The target is a bacterial GIY-YIG domain-containing protein.

Target sequence: MYFTYILYSLINNQYYIGCTNNLNDRIKRHNSGKVRSTKSYKPWKLVYKEAYNTLSEARKRESQIKSWHKRATIEKLINGLIV

Starting antibody Fv, numbered sequentially along each chain: VH: EVQLQQSGAELVRPGASVKLSCTASGFTFTDRSMHWVKQRPEQGLEWIGRIYPKYGYIRYAPKFQDKATITADTSSNTAYLQLSSLTSEDTAVYYCTRLVSQNSWRLDYWGQGTTLTVSS VL: DIQMTQTTSSLSASLGDRVTISCRASQDIYYNVNWYQQKPDGTVKLLIYYTDRLQSGVPSRFSGSGSGTDYSLTISNLEQEDIATYFCQQDLSLPLTFGGGTKLEIK

This is the structural model for those sequences.
């Protein structure tokens, strides 16, 4: 089982989009400072996830969400207003 | 100072409708979603739904989809909860509460509650 | 829907005690739990958010912990003003859901 996920920084209100096969471990790594791109703005809260059977599907979705480059669109996804 | 002032207690008959209000002050009303929560002694706290006043985005818990109507009036900084076809199951205290930020779903300020009694 | 369970409905303790209130989610909630205090007069306030972060203005004798499906609120050095009902709440997904509450009494 693979996940596409969105984290939200509780200190600077930024979003991080990623994918993983172990969501618990990955969140722990972000919040322990083990991930260079997210360590400066920890803690990070999981605010969205989608499950996929393959890594390829999860990465494709991750890239799609990243390509939006719009805070408002990410927020609509999180709130269930778009797919 | 953040305040959520709710309307007074209501005593209504079965089959009627009621509209409860929650007037906000001390923050920019359109920047926060407003939530409604029902409390009955034996059912605990139940989330009814929310409105994001800036865009009018509304979500309901499935249990309340056909019971509740949530609206807001940005000119008066007031959120409303309308309950229809009232029964004794609707007897409860109803709280309005505010979300801290758009993606931290914690409810940091609560109104004082409005007691609704549905009795024949 | 995610169910939140507080199996202890009431708890008695003495002033100065350390008490722990437990909460279990029906699935992993990834630290997405908040704790609320409801005083006997009905007043509700947020105590702890995101498992262990203290809300502004809340005394440091309140703390939270947990992971996965199991979370807890701890009150150290219990005071008379801590007489209340305590609720956990998950904020991972809608509908938001609350535990059944744990009523704390001072004996």
């Amino acid at each position: 089982m693979y996940f596409t996920y969105i984290l939200y920084s509780l200190i600077n209100n930024q979003y991080y989009i990623g994918c993983t096969n172990n969501l618990n471990d990955r969140i722990k790594r972000h919040n322990s400072g083990k991930v260079r791109s997210t360590k400066s703005y920890k803690p990070w809260k999981l605010v969205y996830k989608e499950a996929y059977n393959t890594l390829s599907e999860a990465r494709k979705r991750e890239s799609q969400i990243k390509s939006w480059h719009k805070r408002a669109t990410i927020e609509k996804l999180i709130n269930g207003l778009i797919v | 100072e953040v305040q959520l002032q709710q309307s007074g207690a209501e005593l209504v008959r079965p089959g009627a409708s009621v509209k409860l209000s929650c007037t906000a002050s001390g923050f920019t009303f359109t920047d926060r979603s407003m939530h409604w929560v029902k409390q009955r002694p034996e059912q605990g706290l139940e989330w009814i739904g929310r409105i994001y006043p800036k865009y009018g985005y509304i979500r309901y818990a499935p249990k309340f989809q056909d019971k509740a109507t949530i609206t807001a009036d940005t000119s008066s900084n007031t959120a409303y909860l309308q309950l229809s076809s009232l029964t004794s199951e609707d007897t409860a205290v109803y709280y309005c509460t505010r979300l801290v930020s758009q993606n931290s779903w914690r409810l940091d300020y609560w109104g004082q509650g409005t007691t609704l009694t549905v009795s024949s | 829907d995610i169910q939140m369970t507080q199996t202890t409905s009431s708890l008695s303790a003495s002033l100065g005690d350390r008490v722990t209130i437990s909460c279990r989610a029906s699935q992993d909630i990834y630290y997405n739990v908040n704790w609320y205090q409801q005083k006997p007069d009905g007043t509700v306030k947020l105590l702890i958010y995101y498992t262990d972060r203290l809300q502004s203005g809340v005394p440091s004798r309140f703390s939270g912990s947990g992971s996965g499906t199991d979370y807890s609120l701890t009150i150290s050095n219990l005071e008379q003003e801590d007489i209340a009902t305590y609720f956990c709440q998950q904020d991972l997904s809608l509908p938001l859901t609350f535990g059944g509450g744990t009523k704390l009494e001072i004996k």

Nothing here was measured; every structure and outcome is a computed prediction.

## Round 1

The thing to know about heavy-chain Ser101Asn + light-chain Asp91Tyr is that it greatly weakened the predicted interaction. Asp91 had formed a salt bridge with target Lys45, while Ser101 only grazed target Tyr8. The variant could not be placed reliably on the target, so its contacts were unknown. Trading a charge partner for a bulky neutral ring was the likelier culprit. The starting design remained the parent sequence.

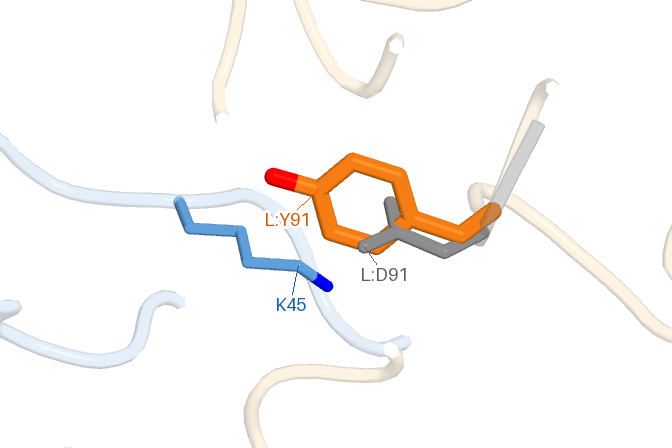
Light-chain Asp91Tyr beside target Lys45, with the old side chain gray, the new one orange and the target blue. Here and below, any dashes link polar atoms that lie close in one sampled model; the description keeps to bonds found in a majority of the models.

## Round 2

Next came heavy-chain Arg59Gln + light-chain Tyr30Phe. Predicted verdict: neutral. Gln59 kept arginine's hydrogen bond to the backbone of target Asn79. Phe30 covered the same target patch as tyrosine (Leu23, Asn24, Ile27, Leu46 and Lys49), suggesting that this largely hydrophobic surface had little use for the hydroxyl. Neither mutation was kept.

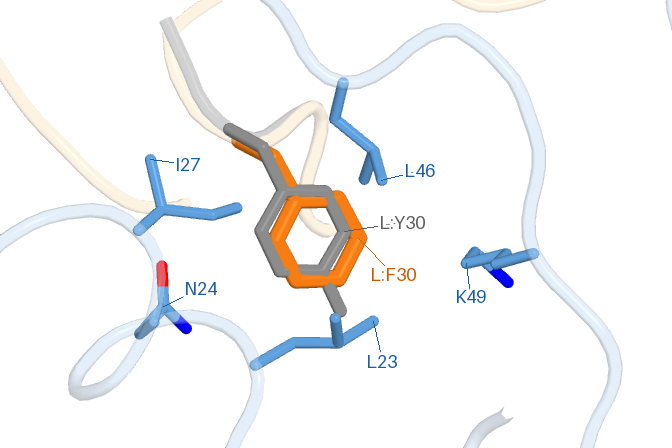
Light-chain Tyr30Phe with target Leu23, Asn24, Ile27, Leu46 and Lys49.

## Round 3

Heavy-chain Ser101Arg + light-chain Asp28Phe + Val33Leu + Arg53Leu, when placed in the parent sequence, shifted predicted binding favorably. In CDR-H3, the longer Arg101 reached target Asn13, packing against it and forming a hydrogen bond. On the light chain, Phe28 exchanged a hydrogen bond to target Asn24 for packing, Leu53 only brushed target Pro43 where arginine had packed, and position 33 still made no lasting contact. Arginine's reach plausibly helped, though its share could not be separated. All four mutations were carried forward.

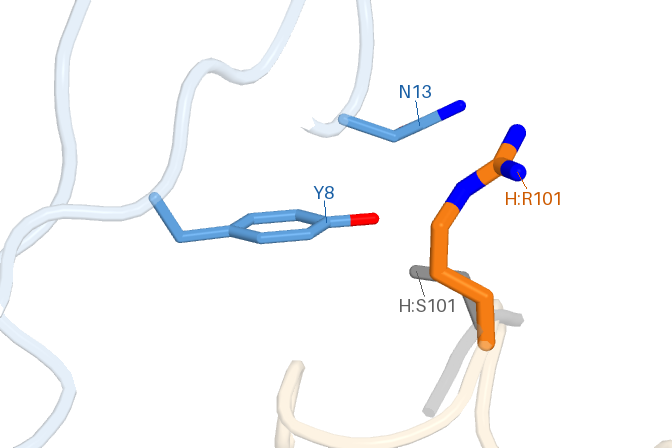
Heavy-chain Ser101Arg with target Tyr8 and Asn13.

## Round 4

Heavy-chain Asn103Met + light-chain Tyr30Met versus the parent sequence, on predicted binding: advantage to the parent. Met103 gave up a hydrogen bond to target Tyr15 and instead lay against target Tyr8, Tyr15, Glu75 and Ile78. Met30 lost the ring's contacts with target Ile27 and Lys49, and neighboring light-chain Tyr31 also let go of Ile27. The added nonpolar contact apparently did not repay these losses, and the pair was dropped.

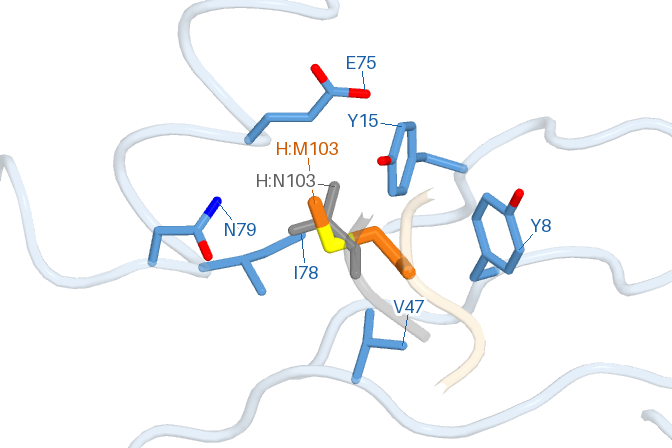
Heavy-chain Asn103Met with target Tyr8, Tyr15, Glu75 and Ile78.

## Round 5

The light-chain Tyr30Lys + Asp91Glu variant was predicted to perform far worse than the parent sequence. It had no dependable binding pose and was discarded. Lysine probably suited the hydrophobic patch poorly, especially near the like charge of target Lys49. Glutamate kept the negative charge at 91, but its extra length may have upset the salt bridge to target Lys45.

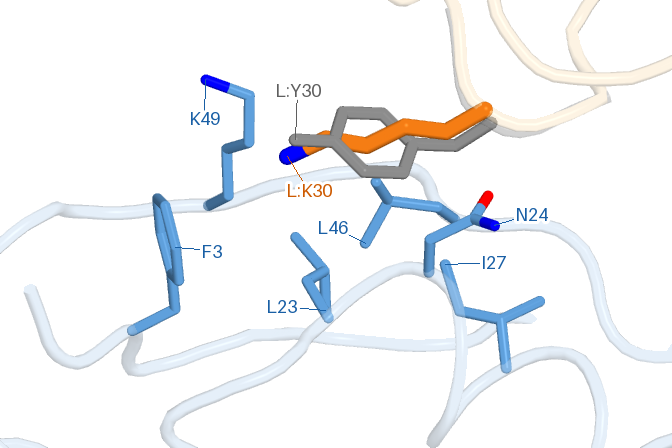
Light-chain Tyr30Lys, laid onto the parent's pose, with target Leu23, Ile27, Leu46 and Lys49.

## Round 6

With heavy-chain Asn103Arg + light-chain Leu53Val, expected affinity fell steeply. No trustworthy complex emerged. Leu53 had only skimmed target Leu10 and Pro43, so suspicion fell on position 103, where a long, charged arginine may not have fitted in place of the small amide bonded to target Tyr15. The parent sequence stood.

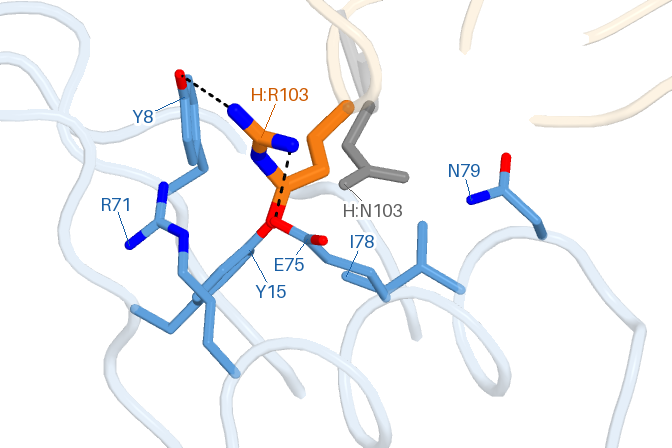
Heavy-chain Asn103Arg with target Tyr15, Arg71, Glu75 and Asn79.

## Round 7

The thing to know about heavy-chain Tyr57Phe + light-chain Tyr30Leu is that it severely weakened the modelled interaction. Tyr57 had rested on target Leu81, and Tyr30 on the patch around target Ile27. Leucine may have been a poor substitute for a flat ring, but with the variant's placement uncertain, a cost from removing the Tyr57 hydroxyl could not be excluded. Both were left behind.

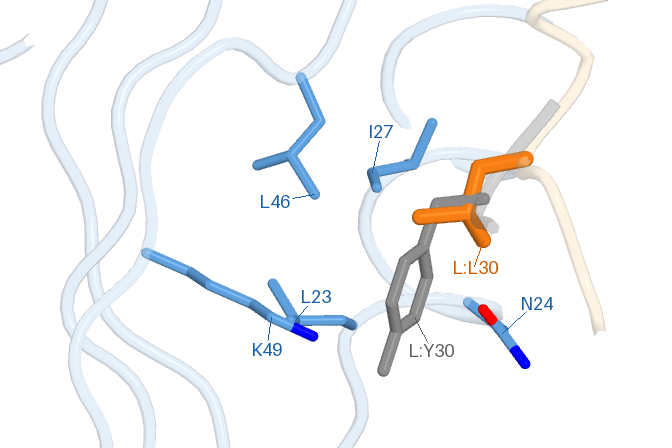
Light-chain Tyr30Leu with target Leu23, Ile27, Leu46 and Lys49.

## Round 8

Next came light-chain Tyr30Phe + Tyr50Val. Predicted verdict: a large gain. Phe30 preserved the ring's contacts. In CDR-L2, Val50 stayed against target Lys45 but gave up tyrosine's packing on target Leu10 and Trp44 and its hydrogen bond to the Trp44 backbone.

Other light-chain residues filled in: Tyr49 met target Leu10, Leu53 settled on target Pro43, and Tyr31 hydrogen-bonded to target Asn24. Heavy-chain Arg101 lost its packing on target Asn13 but kept the hydrogen bond. Since Tyr30Phe had been part of a neutral pair earlier, the smaller Val50 may have helped by letting its neighbors seat better, although it was never tested alone. Both joined the parent sequence.

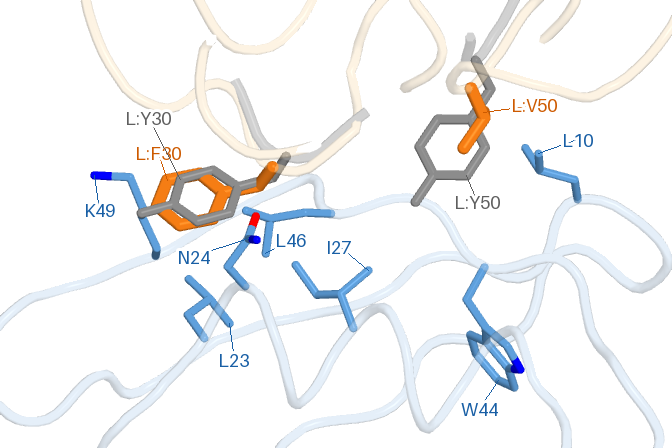
Light-chain Tyr30Phe + Tyr50Val with target Leu10, Ile27, Trp44 and Leu46.

## Round 9

Heavy-chain Arg101His + light-chain Phe30Ile, when placed in the parent sequence, shifted computed binding sharply for the worse. His101 hydrogen-bonded to target Tyr8 instead of Asn13. Ile30 held most of its patch but lost target Asn24, as did light-chain Phe28, and the hydrogen bonds from light-chain Tyr31 and Ser67 to Asn24 disappeared. The ring may have been positioning that whole cluster. Neither mutation was retained.

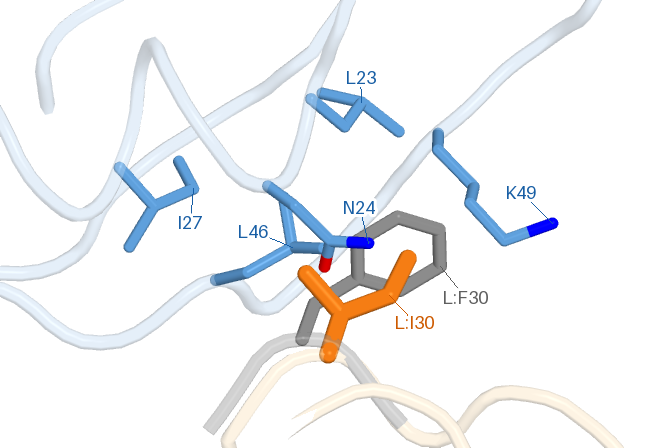
Light-chain Phe30Ile with target Leu23, Asn24, Ile27 and Leu46.

## Round 10

Heavy-chain Arg50Thr + light-chain Phe30Leu versus the parent sequence, on predicted binding: a wide advantage to the parent, which stayed. Thr50 lost arginine's faint contact with target Asn79. Leu30 touched the same residues as phenylalanine, yet light-chain Tyr31 and Ser67 again lost their hydrogen bonds to target Asn24. New heavy-chain contacts with target Asn79 and Leu81 did not compensate, hinting that the geometry around Asn24 mattered more.

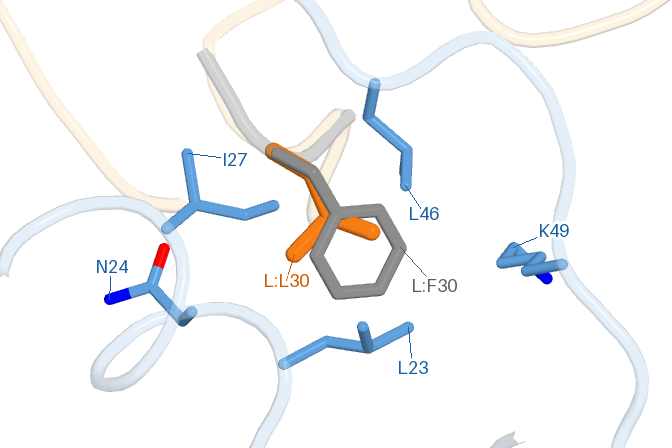
Light-chain Phe30Leu with target Leu23, Asn24, Ile27 and Leu46.

## Round 11

The light-chain Phe28Gly + Phe30Gln + Asn32Gly + Tyr49Trp variant performed far worse than the parent sequence in the predictions. It found no convincing pose and was rejected. The mutations removed both phenylalanine rings from target Asn24, deleted the amide bonded to target Lys45, and enlarged the framework residue against target Leu10. Two glycines could also have loosened CDR-L1, leaving no single cause identifiable.

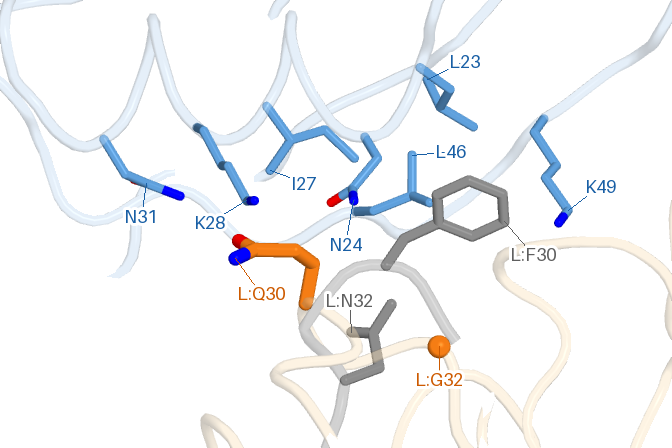
Light-chain Phe30Gln + Asn32Gly with target Asn24, Ile27, Asn31 and Leu46.

## Round 12

With light-chain Phe28Thr + Asp91Gln, expected affinity dropped a long way. The binding orientation became uncertain. Glutamine can hydrogen-bond but lacks the charge for a salt bridge to target Lys45, and threonine offered less surface than the ring that had leaned on target Asn24. Either could have contributed, and neither was kept.

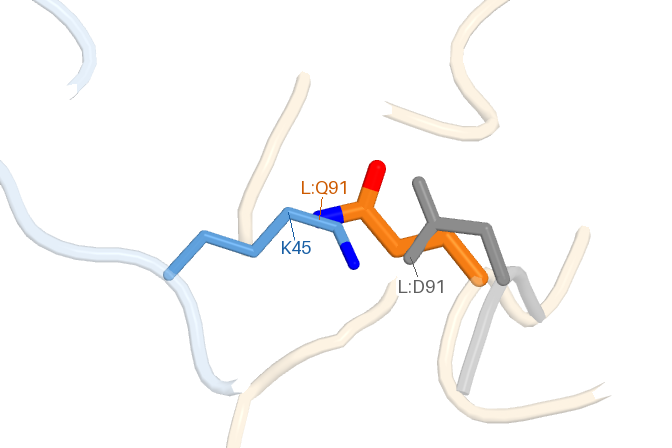
Light-chain Asp91Gln, laid onto the parent's pose, with target Lys45.

## Round 13

The thing to know about heavy-chain Arg101Ser + Gln102Ala + light-chain Phe30Tyr + Leu94Glu is that it weakened the predicted interaction. Ser101 lost the hydrogen bond to target Asn13, and Ala102 lost glancing contacts with target Tyr8 and Glu75. Tyr30 kept the usual patch, while position 94 made no stable contact either way. Losing arginine's reach was the most visible explanation, though not an isolated one. The parent sequence was unchanged.

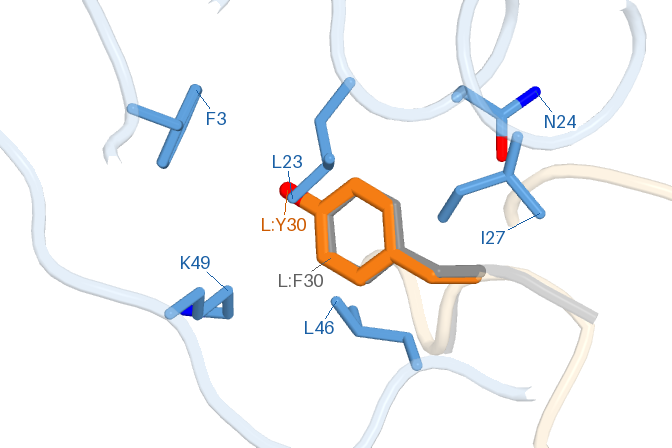
Light-chain Phe30Tyr with target Phe3, Leu23, Ile27 and Leu46.

## Round 14

Next came heavy-chain Arg59Phe + light-chain Tyr31Glu. Predicted verdict: a large loss. Position 59 gave up only a marginal contact with target Asn79. Tyr31, however, had packed against target Asn24 and Ile27 and hydrogen-bonded to both the side chain and backbone of Asn24. Glutamate did none of this, making it the likelier cause. Light-chain Phe30, Val50 and Ser67 also lost contact with target Lys49, Lys45 and Asn24, respectively. The pair was discarded.

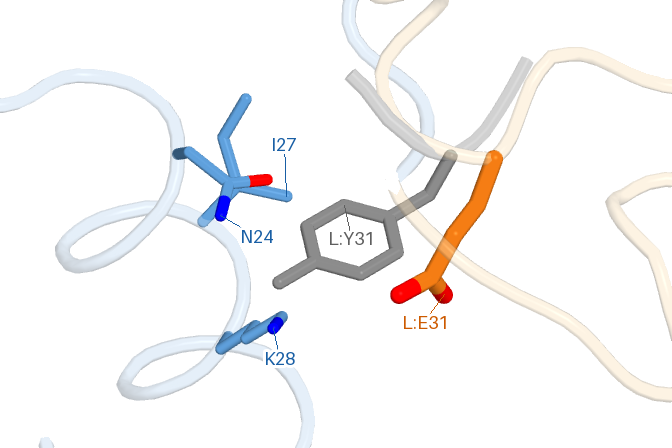
Light-chain Tyr31Glu with target Asn24, Ile27 and Lys28.

## Round 15

Heavy-chain Arg106Val + light-chain Leu96Phe, when placed in the parent sequence, shifted predicted binding favorably. Arg106 had hardly reached target Leu10, whereas Val106 packed against target Lys45. Nearby, heavy-chain Ser104 gained packing on target Tyr8 and a backbone hydrogen bond to Lys45, and heavy-chain Trp105 met target Val47. Removing a positive charge near the lysine may have let CDR-H3 settle closer. Position 96 made no persistent target contact before or after, so any contribution was probably indirect. Both mutations were kept.

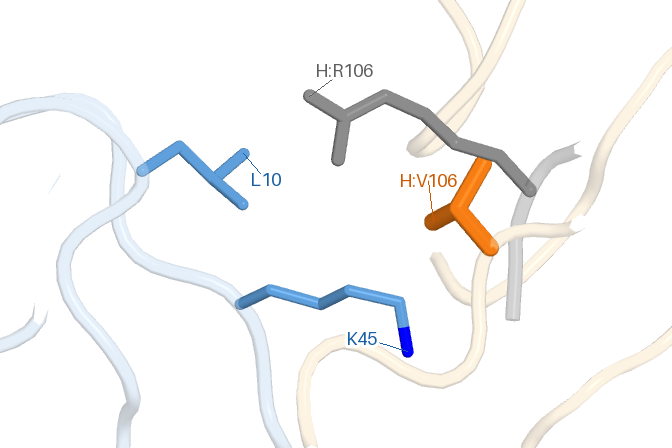
Heavy-chain Arg106Val with target Leu10 and Lys45.

## What the predictions favor

The best design came from round 15 and was predicted to bind far better than the start, with a confidently modelled interface. It carried heavy-chain Ser101Arg + Arg106Val and light-chain Asp28Phe + Tyr30Phe + Val33Leu + Tyr50Val + Arg53Leu + Leu96Phe.

Final sequence: VH: EVQLQQSGAELVRPGASVKLSCTASGFTFTDRSMHWVKQRPEQGLEWIGRIYPKYGYIRYAPKFQDKATITADTSSNTAYLQLSSLTSEDTAVYYCTRLVRQNSWVLDYWGQGTTLTVSS VL: DIQMTQTTSSLSASLGDRVTISCRASQFIFYNLNWYQQKPDGTVKLLIYVTDLLQSGVPSRFSGSGSGTDYSLTISNLEQEDIATYFCQQDLSLPFTFGGGTKLEIK

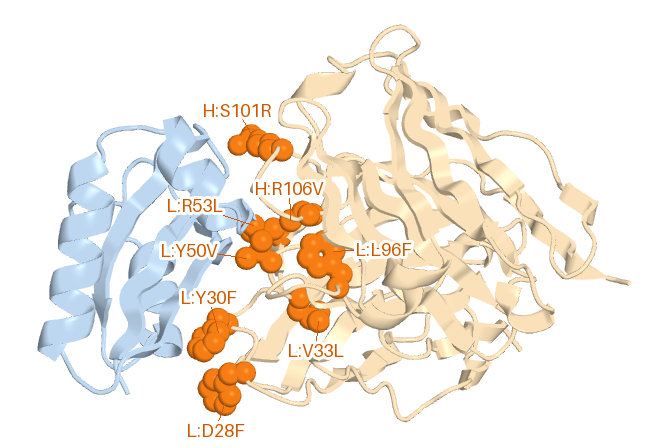
The final complex, with the target pale blue, the binder pale orange and side chains that differ from the start as orange spheres.

Because mutations always came in groups, preferences at single positions are inferences. Around target Lys45, the predictions favor light-chain Asp91 as the charge partner, light-chain Asn32 for hydrogen bonding, and compact valines at light-chain 50 and heavy-chain 106. At target Leu23, Asn24, Ile27 and Leu46, they favor an aromatic ring at light-chain 30, with Tyr31 beside it bonding to Asn24. On the heavy chain, they favor a long hydrogen-bond donor, Arg101, for target Asn13 and a small amide, Asn103, for target Tyr15.

The changes to avoid are those seen only in variants with weaker predicted binding: non-aromatic residues at light-chain 30, glutamate at light-chain 31, methionine or arginine at heavy-chain 103, and replacing light-chain Asp91, even with glutamate.